# Minibinder variants against the GTPase Der

The target is the EngA-type G domain of the GTPase Der from Nitratiruptor sp.

Target sequence: INVAILGRVNVGKSSLLNALLKEERSIVSDVAGTTIDTIDESTIYNDKVITFIDTAGIRRRGKIVGIEKYALNRTQKMLERADVALLVLDASEGITEQDERIAGYIDKYKLACIIVLNKWDIAKKSYEEAVKEVRDRFKFLSFAPIITLSAKTRKRVDRLYDLILKVYKNYS

Starting binder sequence: METPAERQRRRERADDLSRLRVLRSEKRELIRLYRETGSPEERRKLAIQISIAAFDIRRVLEELARQ

The two are predicted to dock like this:
């Protein structure tokens, strides 16, 4: 199962990735990123291999100024390989135009999507308010599953694996 | 006086109850759309979404039961 982690700068993609890999007891191994220098990391959960695509890119993002075209190309290649996309949002802030752009790429590739409301530990809104905002802004991702979590505190990070498996099973 | 740990548990229970309310509401809307659509492809997509919503509801109920 190939999983792409997507979101604008500072939503906590790297923290989420690290929490997901640390939560599993399986050995983290690189699955060869094929003919380009991408590095994937895999783990085993409930007898399924879960591969996070381009983890090196996720850890490096946010500091590459002036290479926007290159970053977009990597995103498109990631989406071509993905089975499930995680759209990571910062729940402590509002949804931005860049969040909408990224969501548009997920829709363009017709990927199964999970909306991840990260930083829930410091969010000042109710779950109902957060869901309304998501549904209003992302009508084209109609009823995509929403999970609230905190990569920093690791709250509900373990449940994201269960949701990934459920989504993959139903869309596969 | 409520301890910090007790306050955290109360907040988590309230959050889970809100999640349950929202998920049940969304599942009802999905079922309504499923019944109204004539498109086999849309019906299949809606059935998938209903199944995922039901899965999430079961997880929330399990979490509440552990409290």
């Amino acid at each position: 199962i190939n999983v792409a982690i997507l979101g604008r700068v500072n939503v906590g993609k790297s923290s989420l990735l690290n929490a997901l890999l640390k939560e599993e007891r399986s050995i983290v191994s690189d699955v060869a990123g094929t003919t380009i220098d991408t590095i994937d990391e895999s783990t085993i959960y409930n007898d399924k291999v879960i591969t996070f695509i381009d983890t090196a890119g996720i850890r490096r993002r946010g500091k590459i100024v002036g290479i926007e075209k290159y970053a977009l190309n990597r995103t498109q290649k990631m989406l071509e390989r993905a089975d499930v996309a995680l759209l990571v949002l910062d729940a402590s802030e509002g949804i931005t135009e860049q969040d909408e752009r990224i969501a548009g790429y997920i829709d363009k590739y017709k990927l199964a999507c999970i909306i991840v409301l990260n930083k829930w530990d410091i969010a000042k809104k109710s779950y109902e308010e957060a869901v309304k905002e998501v549904r209003d802004r992302f009508k084209f991702l109609s009823f995509a599953p929403i999970i609230t979590l905190s990569a920093k505190t690791r709250k509900r990070v373990d449940r994201l694996y269960d949701l990934i498996l459920k989504v993959y099973k139903n869309y596969s | 006086m409520e301890t910090p740990a007790e306050r955290q548990r109360r907040r988590e229970r309230a959050d889970d109850l809100s999640r349950l309310r929202v998920l049940r509401s969304e599942k009802r809307e999905l079922i309504r759309l499923y019944r109204e659509t004539g498109s086999p492809e849309e019906r299949r997509k809606l059935a998938i979404q209903i199944s995922i919503a039901a899965f999430d509801i079961r997880r929330v109920l399990e979490e509440l039961a552990r409290q």

All structures and outcomes here come from computed predictions of the interface, not from measurements.

## Round 1: L33Q+S51Q+F55E

What does L33Q in binder helix 1, with S51Q+F55E in helix 2, do to the starting design?

Result: The modelled interface deteriorates sharply, and the binder can no longer be placed reliably. Originally, binder F55 rests on target D162, L163 and K166, S51 hydrogen-bonds to target K166 and N170, and L33 grazes target F143. Trading a ring for an acid beside target D162 is plausibly costly, though no replacement is tested alone. The starting design remains the parent, the best so far and the basis for the next round.

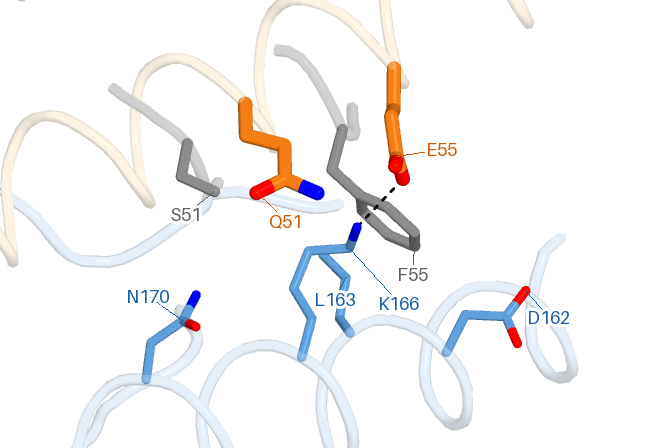
F55E and S51Q beside target D162, L163, K166 and N170, with old side chains gray, new ones orange and target residues blue. The close-ups each come from a single predicted structure, whose polar contacts are dashed; the text counts only contacts that most of the models share.

## Round 2: Q49Y

How does Q49Y in helix 2 fare?

Result: The modelled interface holds about level. The glutamine's hydrogen bond to the backbone of target S142 gives way to tyrosine packing against target F143. Helix 1 gains hydrogen bonds to the target backbone but loses salt bridges to target K155 and R156, so the changes may cancel. The parent stays.

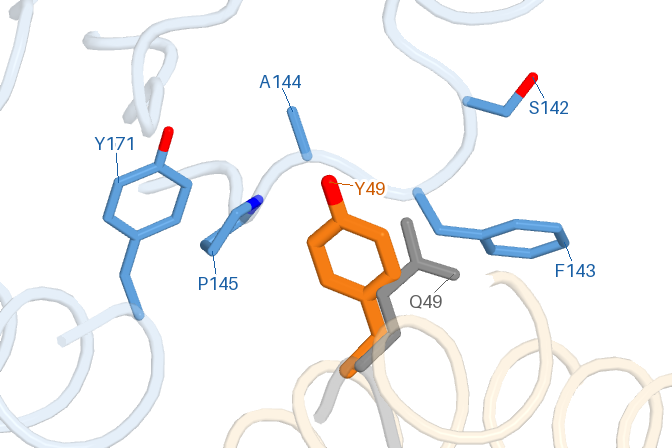
Q49Y near target S142, F143 and P145.

## Round 3: D56Q

What follows from D56Q in helix 2?

Result: The modelled interface improves greatly. Binder D56 only brushes target P145 and L163, whereas Q56 lies against L163 and hydrogen-bonds to the backbone of target I146. Contacts also shift along helix 1. A likely explanation is that a longer, neutral side chain suits this largely nonpolar patch, where an acid is costly to shield from water. D56Q is carried forward.

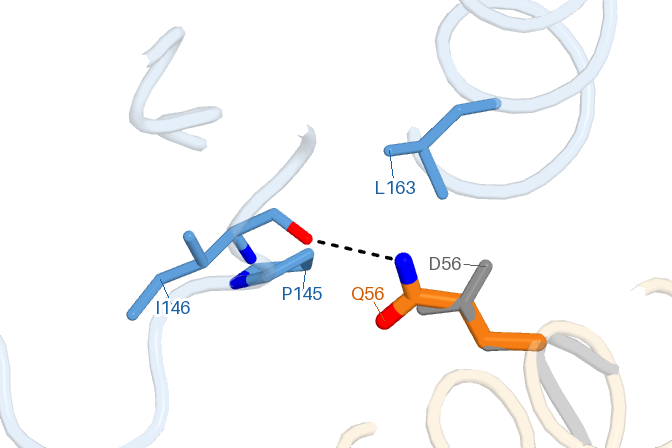
D56Q with target P145, I146 and L163.

## Round 4: R19F+E26L+L30W

What happens with R19F+E26L+L30W in helix 1?

Result: The modelled interface deteriorates markedly. Binder F19 still touches target Y127 but lacks the arginine's hydrogen bond to target T148. L26 gives up a salt bridge with target R135 and meets target V131, while W30 lies against that R135. Binder positions 26, 29 and 30 all lose target F143, suggesting that this added hydrophobic surface fits poorly. The variant is set aside.

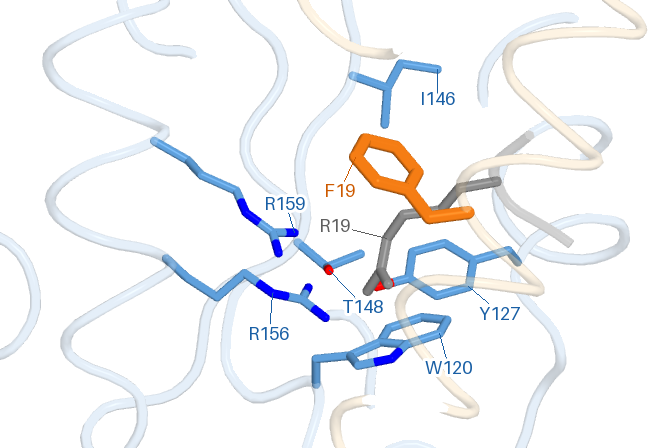
R19F among target Y127, T148, R156 and R159.

## Round 5: E12D+R59Q

How does E12D in helix 1, paired with R59Q in helix 2, compare with the parent?

Result: The modelled interface improves slightly. Binder D12 preserves the salt bridge to target K155. Q59 loses the arginine's bridge to target D162, but also removes a positive charge beside target R159, and binder D15 and D16 regain bridges to target R156. Reduced repulsion may help, although the two replacements cannot be judged separately. Both join the parent.

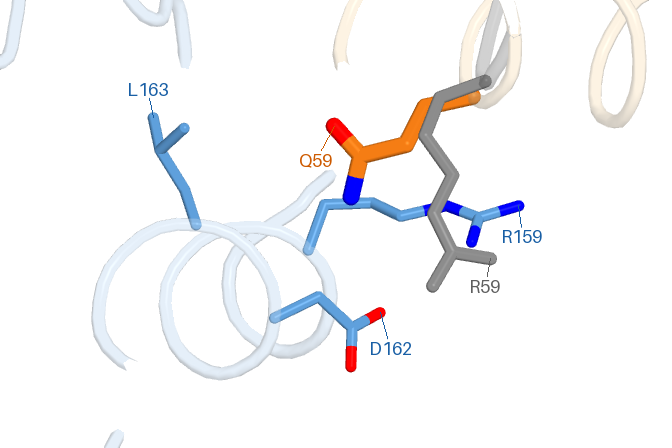
R59Q beside target R159, D162 and L163.

## Round 6: Q56L

What is the effect of Q56L in helix 2?

Result: The modelled interface fares about the same. Leucine keeps the contact with target L163, but its side chain cannot hydrogen-bond to target I146. This suggests that the gain in round 3 owes more to removing the acid or adding packing than to that bond. The parent keeps Q56.

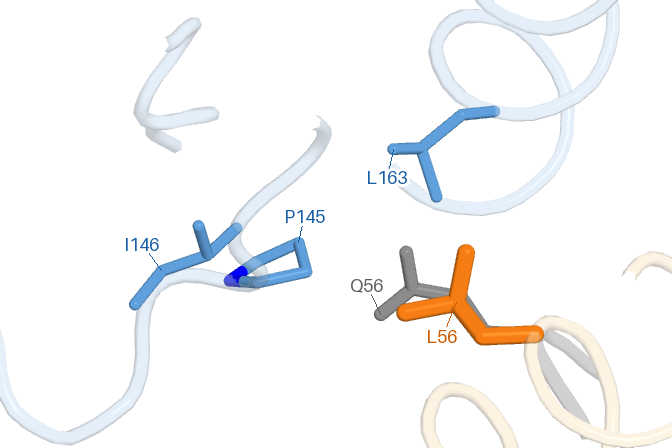
Q56L with target P145, I146 and L163.

## Round 7: V22I+E26M+L33I

What comes of V22I+E26M+L33I along helix 1?

Result: The modelled interface deteriorates a little. Binder I22 retains target Y127 and E128 but loses V131. Binder M26 and I33 both touch target F143, yet methionine cannot form the salt bridge to target R135. The new packing seems not quite to repay these losses, and the parent is unchanged.

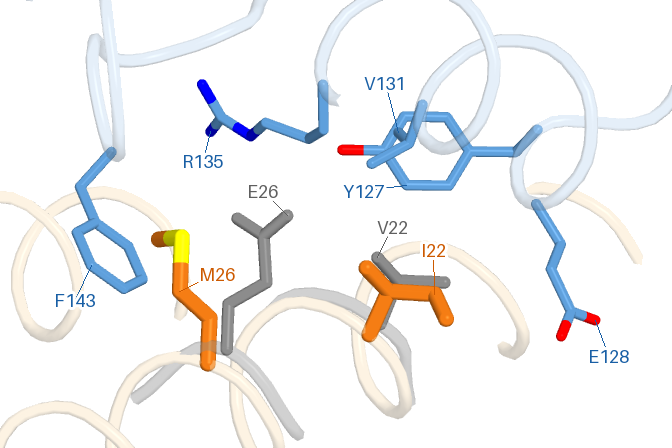
V22I and E26M near target Y127, E128, V131, R135 and F143.

## Round 8: D16N

How does the interface respond to D16N in helix 1?

Result: There is little net change in the modelled interface. Neutral asparagine gives up the salt bridge to target R156, and binder E63 loses its bridge to target R159. Both pairings appear dispensable here. The replacement is not adopted in this round.

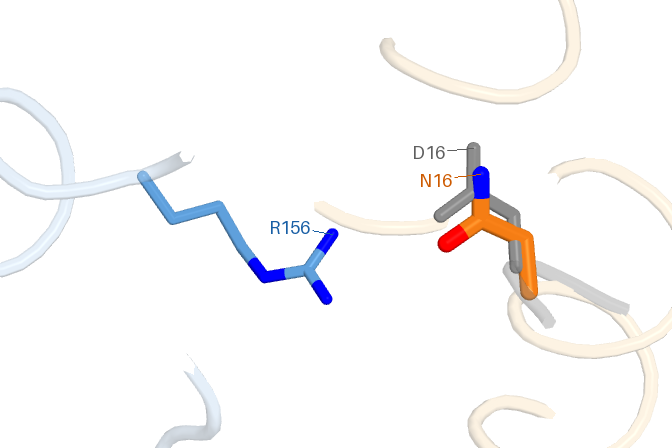
D16N beside target R156.

## Round 9: Q56M

What does Q56M do in helix 2?

Result: The modelled interface stays on a par with the parent's. Methionine lacks the hydrogen bond to target I146 but settles against target P145 and L163. Glutamine, leucine and methionine perform alike, pointing to a preference for an uncharged side chain of moderate size. Binder Q56 stays.

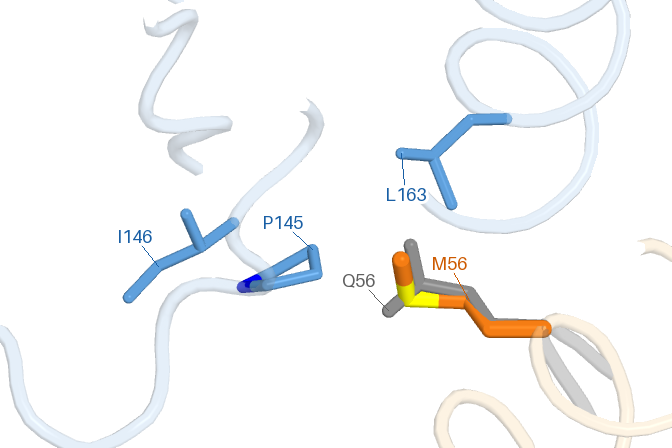
Q56M with target P145, I146 and L163.

## Round 10: D16N+E41A+K45L

What happens when D16N in helix 1 comes with E41A+K45L in helix 2?

Result: A slight improvement appears in the modelled interface. Binder L45 packs against target Y171, whereas the lysine has no lasting contact. Position 41 makes no stable contact either way, and N16 again forgoes the bridge to target R156. Since D16N alone is neutral, the helix 2 pair probably supplies the gain, perhaps through leucine meeting the aromatic ring. All three are carried forward.

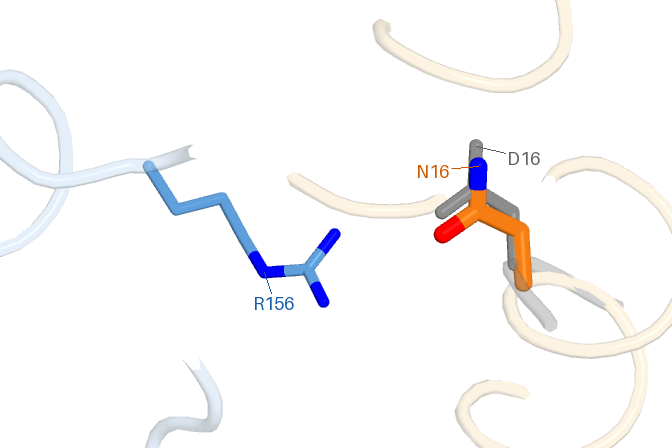
D16N next to target R156.

## Round 11: R21Y+F55Q

How does R21Y+F55Q, one replacement in each helix, turn out?

Result: The modelled interface deteriorates severely. Binder Y21 cannot keep the arginine's salt bridge to target E128. Binder Q55 touches only target K166, losing the phenylalanine's contacts with target D162 and L163. As in round 1, removing the ring accompanies a large setback, which suggests that it matters without isolating its role. Neither replacement is kept.

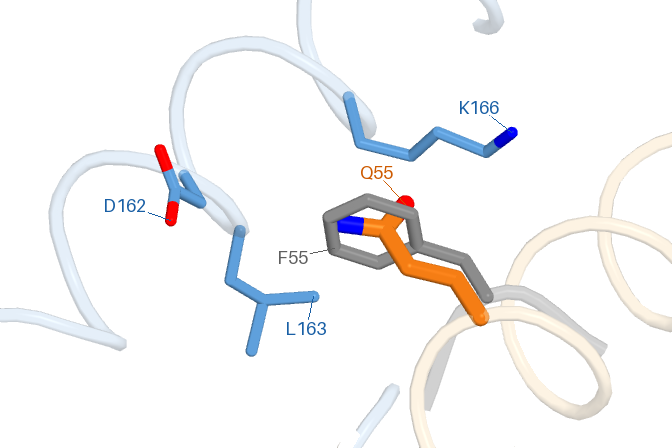
F55Q beside target D162, L163 and K166.

## Round 12: E62A

What follows from E62A, late in helix 2?

Result: The modelled interface is essentially as good as before. Alanine removes a salt bridge to target R159 and makes no steady contact of its own. Surface salt bridges often contribute little because water competes for both charges, which may apply here. The parent retains E62.

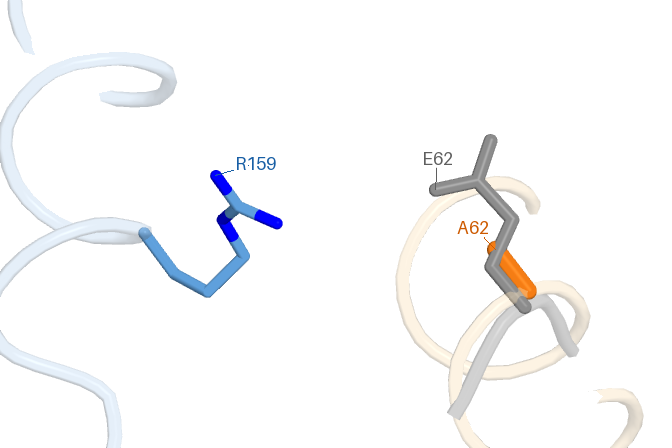
E62A near target R159.

## Round 13: E26Q+E62R

What do E26Q in helix 1 and E62R in helix 2 do together?

Result: The modelled interface deteriorates. Binder Q26 still touches target F143 but has no salt bridge to target R135, while R62 puts a positive charge beside target R159. Because simply removing the acid at 62 is tolerated, the likely costs are the new repulsion, the lost bridge at 26, or both. The parent stands.

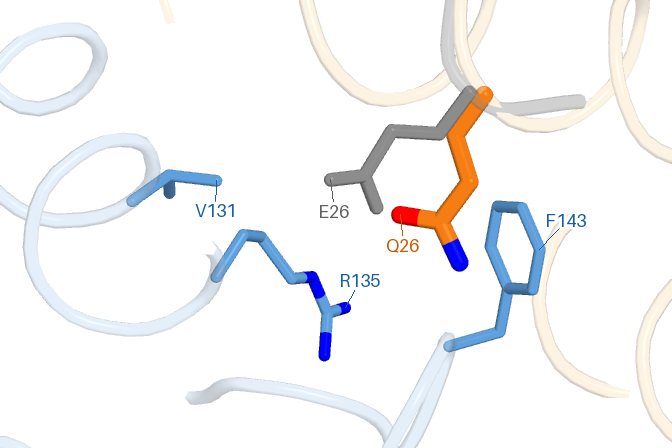
E26Q with target V131, R135 and F143.

## Round 14: S18E+E26Q+Q59R

How does S18E+E26Q in helix 1 fare alongside Q59R in helix 2?

Result: The modelled interface deteriorates greatly, leaving no trustworthy placement of the binder. In the parent, S18 skims target Y127 and E128, E26 pairs with target R135, and Q59 grazes target R159 and D162. The replacements remove the acid from that pair and could set like charges beside target E128 and R159, but no reliable new contacts confirm this. None is retained.

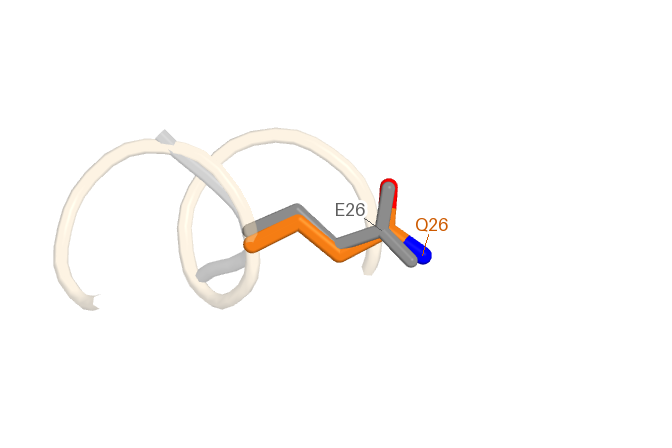
E26Q, with the old binder overlaid on the new pose and no target residue near enough to draw.

## Round 15: Q56W+Q59W

What is the effect of Q56W+Q59W in helix 2?

Result: The modelled interface shows a large deterioration. Binder W56 keeps a hydrogen bond to the backbone of target I146 and touches target I147 and L163, while W59 lies against target R156 and R159. These local contacts do not explain the drop. The added bulk may disturb helix 1, where D15 loses its bridge to target R156 and E26 leaves target F143. Both glutamines stay.

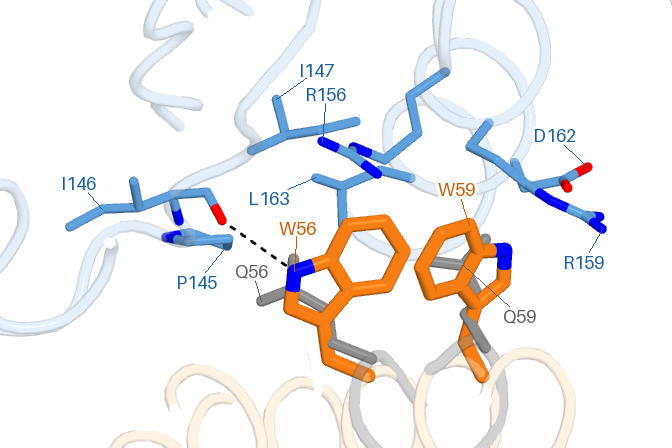
Q56W and Q59W among target I146, I147, R156, R159 and L163.

## Round 16: F55W+Q56F

What comes of F55W+Q56F, at neighbouring positions in helix 2?

Result: Here the modelled interface deteriorates. Binder W55 keeps the phenylalanine's partners and adds target R159. Binder F56 trades the backbone hydrogen bond for contact with target P145 and I147. Meanwhile, V22 loses target V131, and E26 loses target R135 and F143. Larger rings on helix 2 again seem to cost contacts on helix 1, and the pair is dropped.

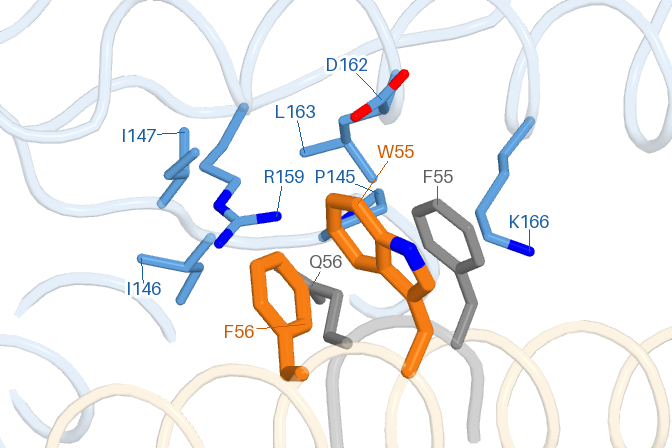
F55W and Q56F near target P145, I147, R159, L163 and K166.

## Round 17: E63D

How does E63D, near the end of helix 2, compare?

Result: The modelled interface holds roughly steady. The glutamate pairs with target R156, whereas the shorter aspartate pairs with target R159. One salt bridge apparently substitutes for the other in this basic region. Binder E63 remains.

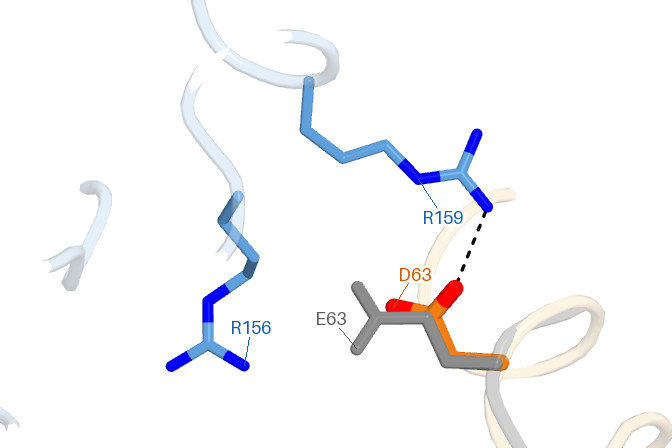
E63D with target R156 and R159.

## Round 18: R19Q

What does R19Q do in helix 1?

Result: With this replacement, the modelled interface deteriorates. Glutamine stays on target Y127 and hydrogen-bonds to target T148 and R159, but loses the packing against target R156. Binder R21 also loses its bridge to target E128, and S51 its bond to target N170. Arginine's long side chain may be worth more than relief from the like charge of target R156. The parent keeps R19.

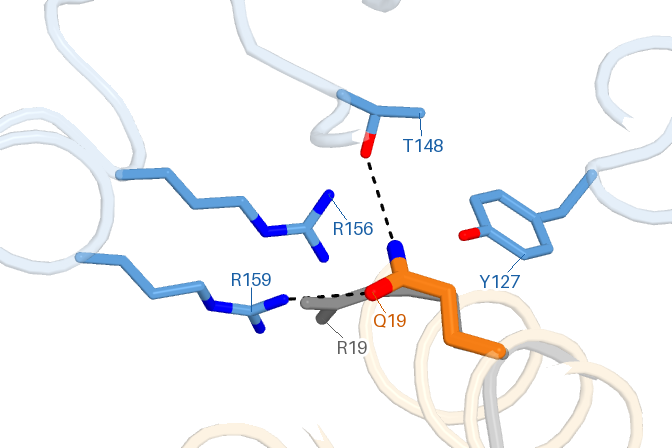
R19Q among target Y127, T148, R156 and R159.

## The overall best: E12D+D16N+E41A+K45L+D56Q+R59Q

The round 10 design ranks highest, with a modelled interface greatly improved over the start.

Final sequence: METPAERQRRRDRADNLSRLRVLRSEKRELIRLYRETGSPAERRLLAIQISIAAFQIRQVLEELARQ

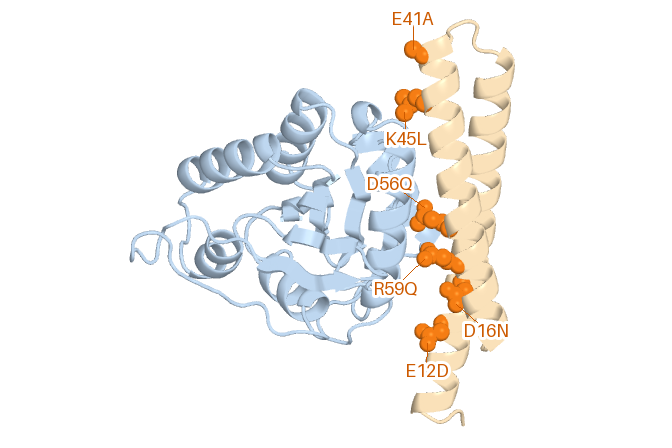
The whole final complex, with the target pale blue, the binder pale orange and side chains that differ from the start as orange spheres.

## What this target wants from a binder

On helix 2, the predictions favor a largely nonpolar face. Binder L45, I48 and I52 gather around target Y171, F55 and Q56 cover target L163, and S51 hydrogen-bonds to target K166 and N170. The clearest preference is for a medium-sized, uncharged residue at 56, where glutamine, leucine and methionine all serve.

On helix 1, they favor arginine at 19 against target Y127 and R156. They also lean toward glutamate at 26 for target R135, valine at 22 for target V131 and leucine at 30 for target F143, though that evidence, like the case for binder F55, comes from combined replacements. Binder acids at 12, 15, 62 and 63 complement target K155, R156 and R159, but the bridges from positions 16 and 62 appear optional.

The predictions argue against aspartate at binder position 56, polar substitutes for F55, and pairs of enlarged aromatic side chains around 55, 56 and 59. More tentatively, they disfavor arginine at 59 or 62, next to target R159.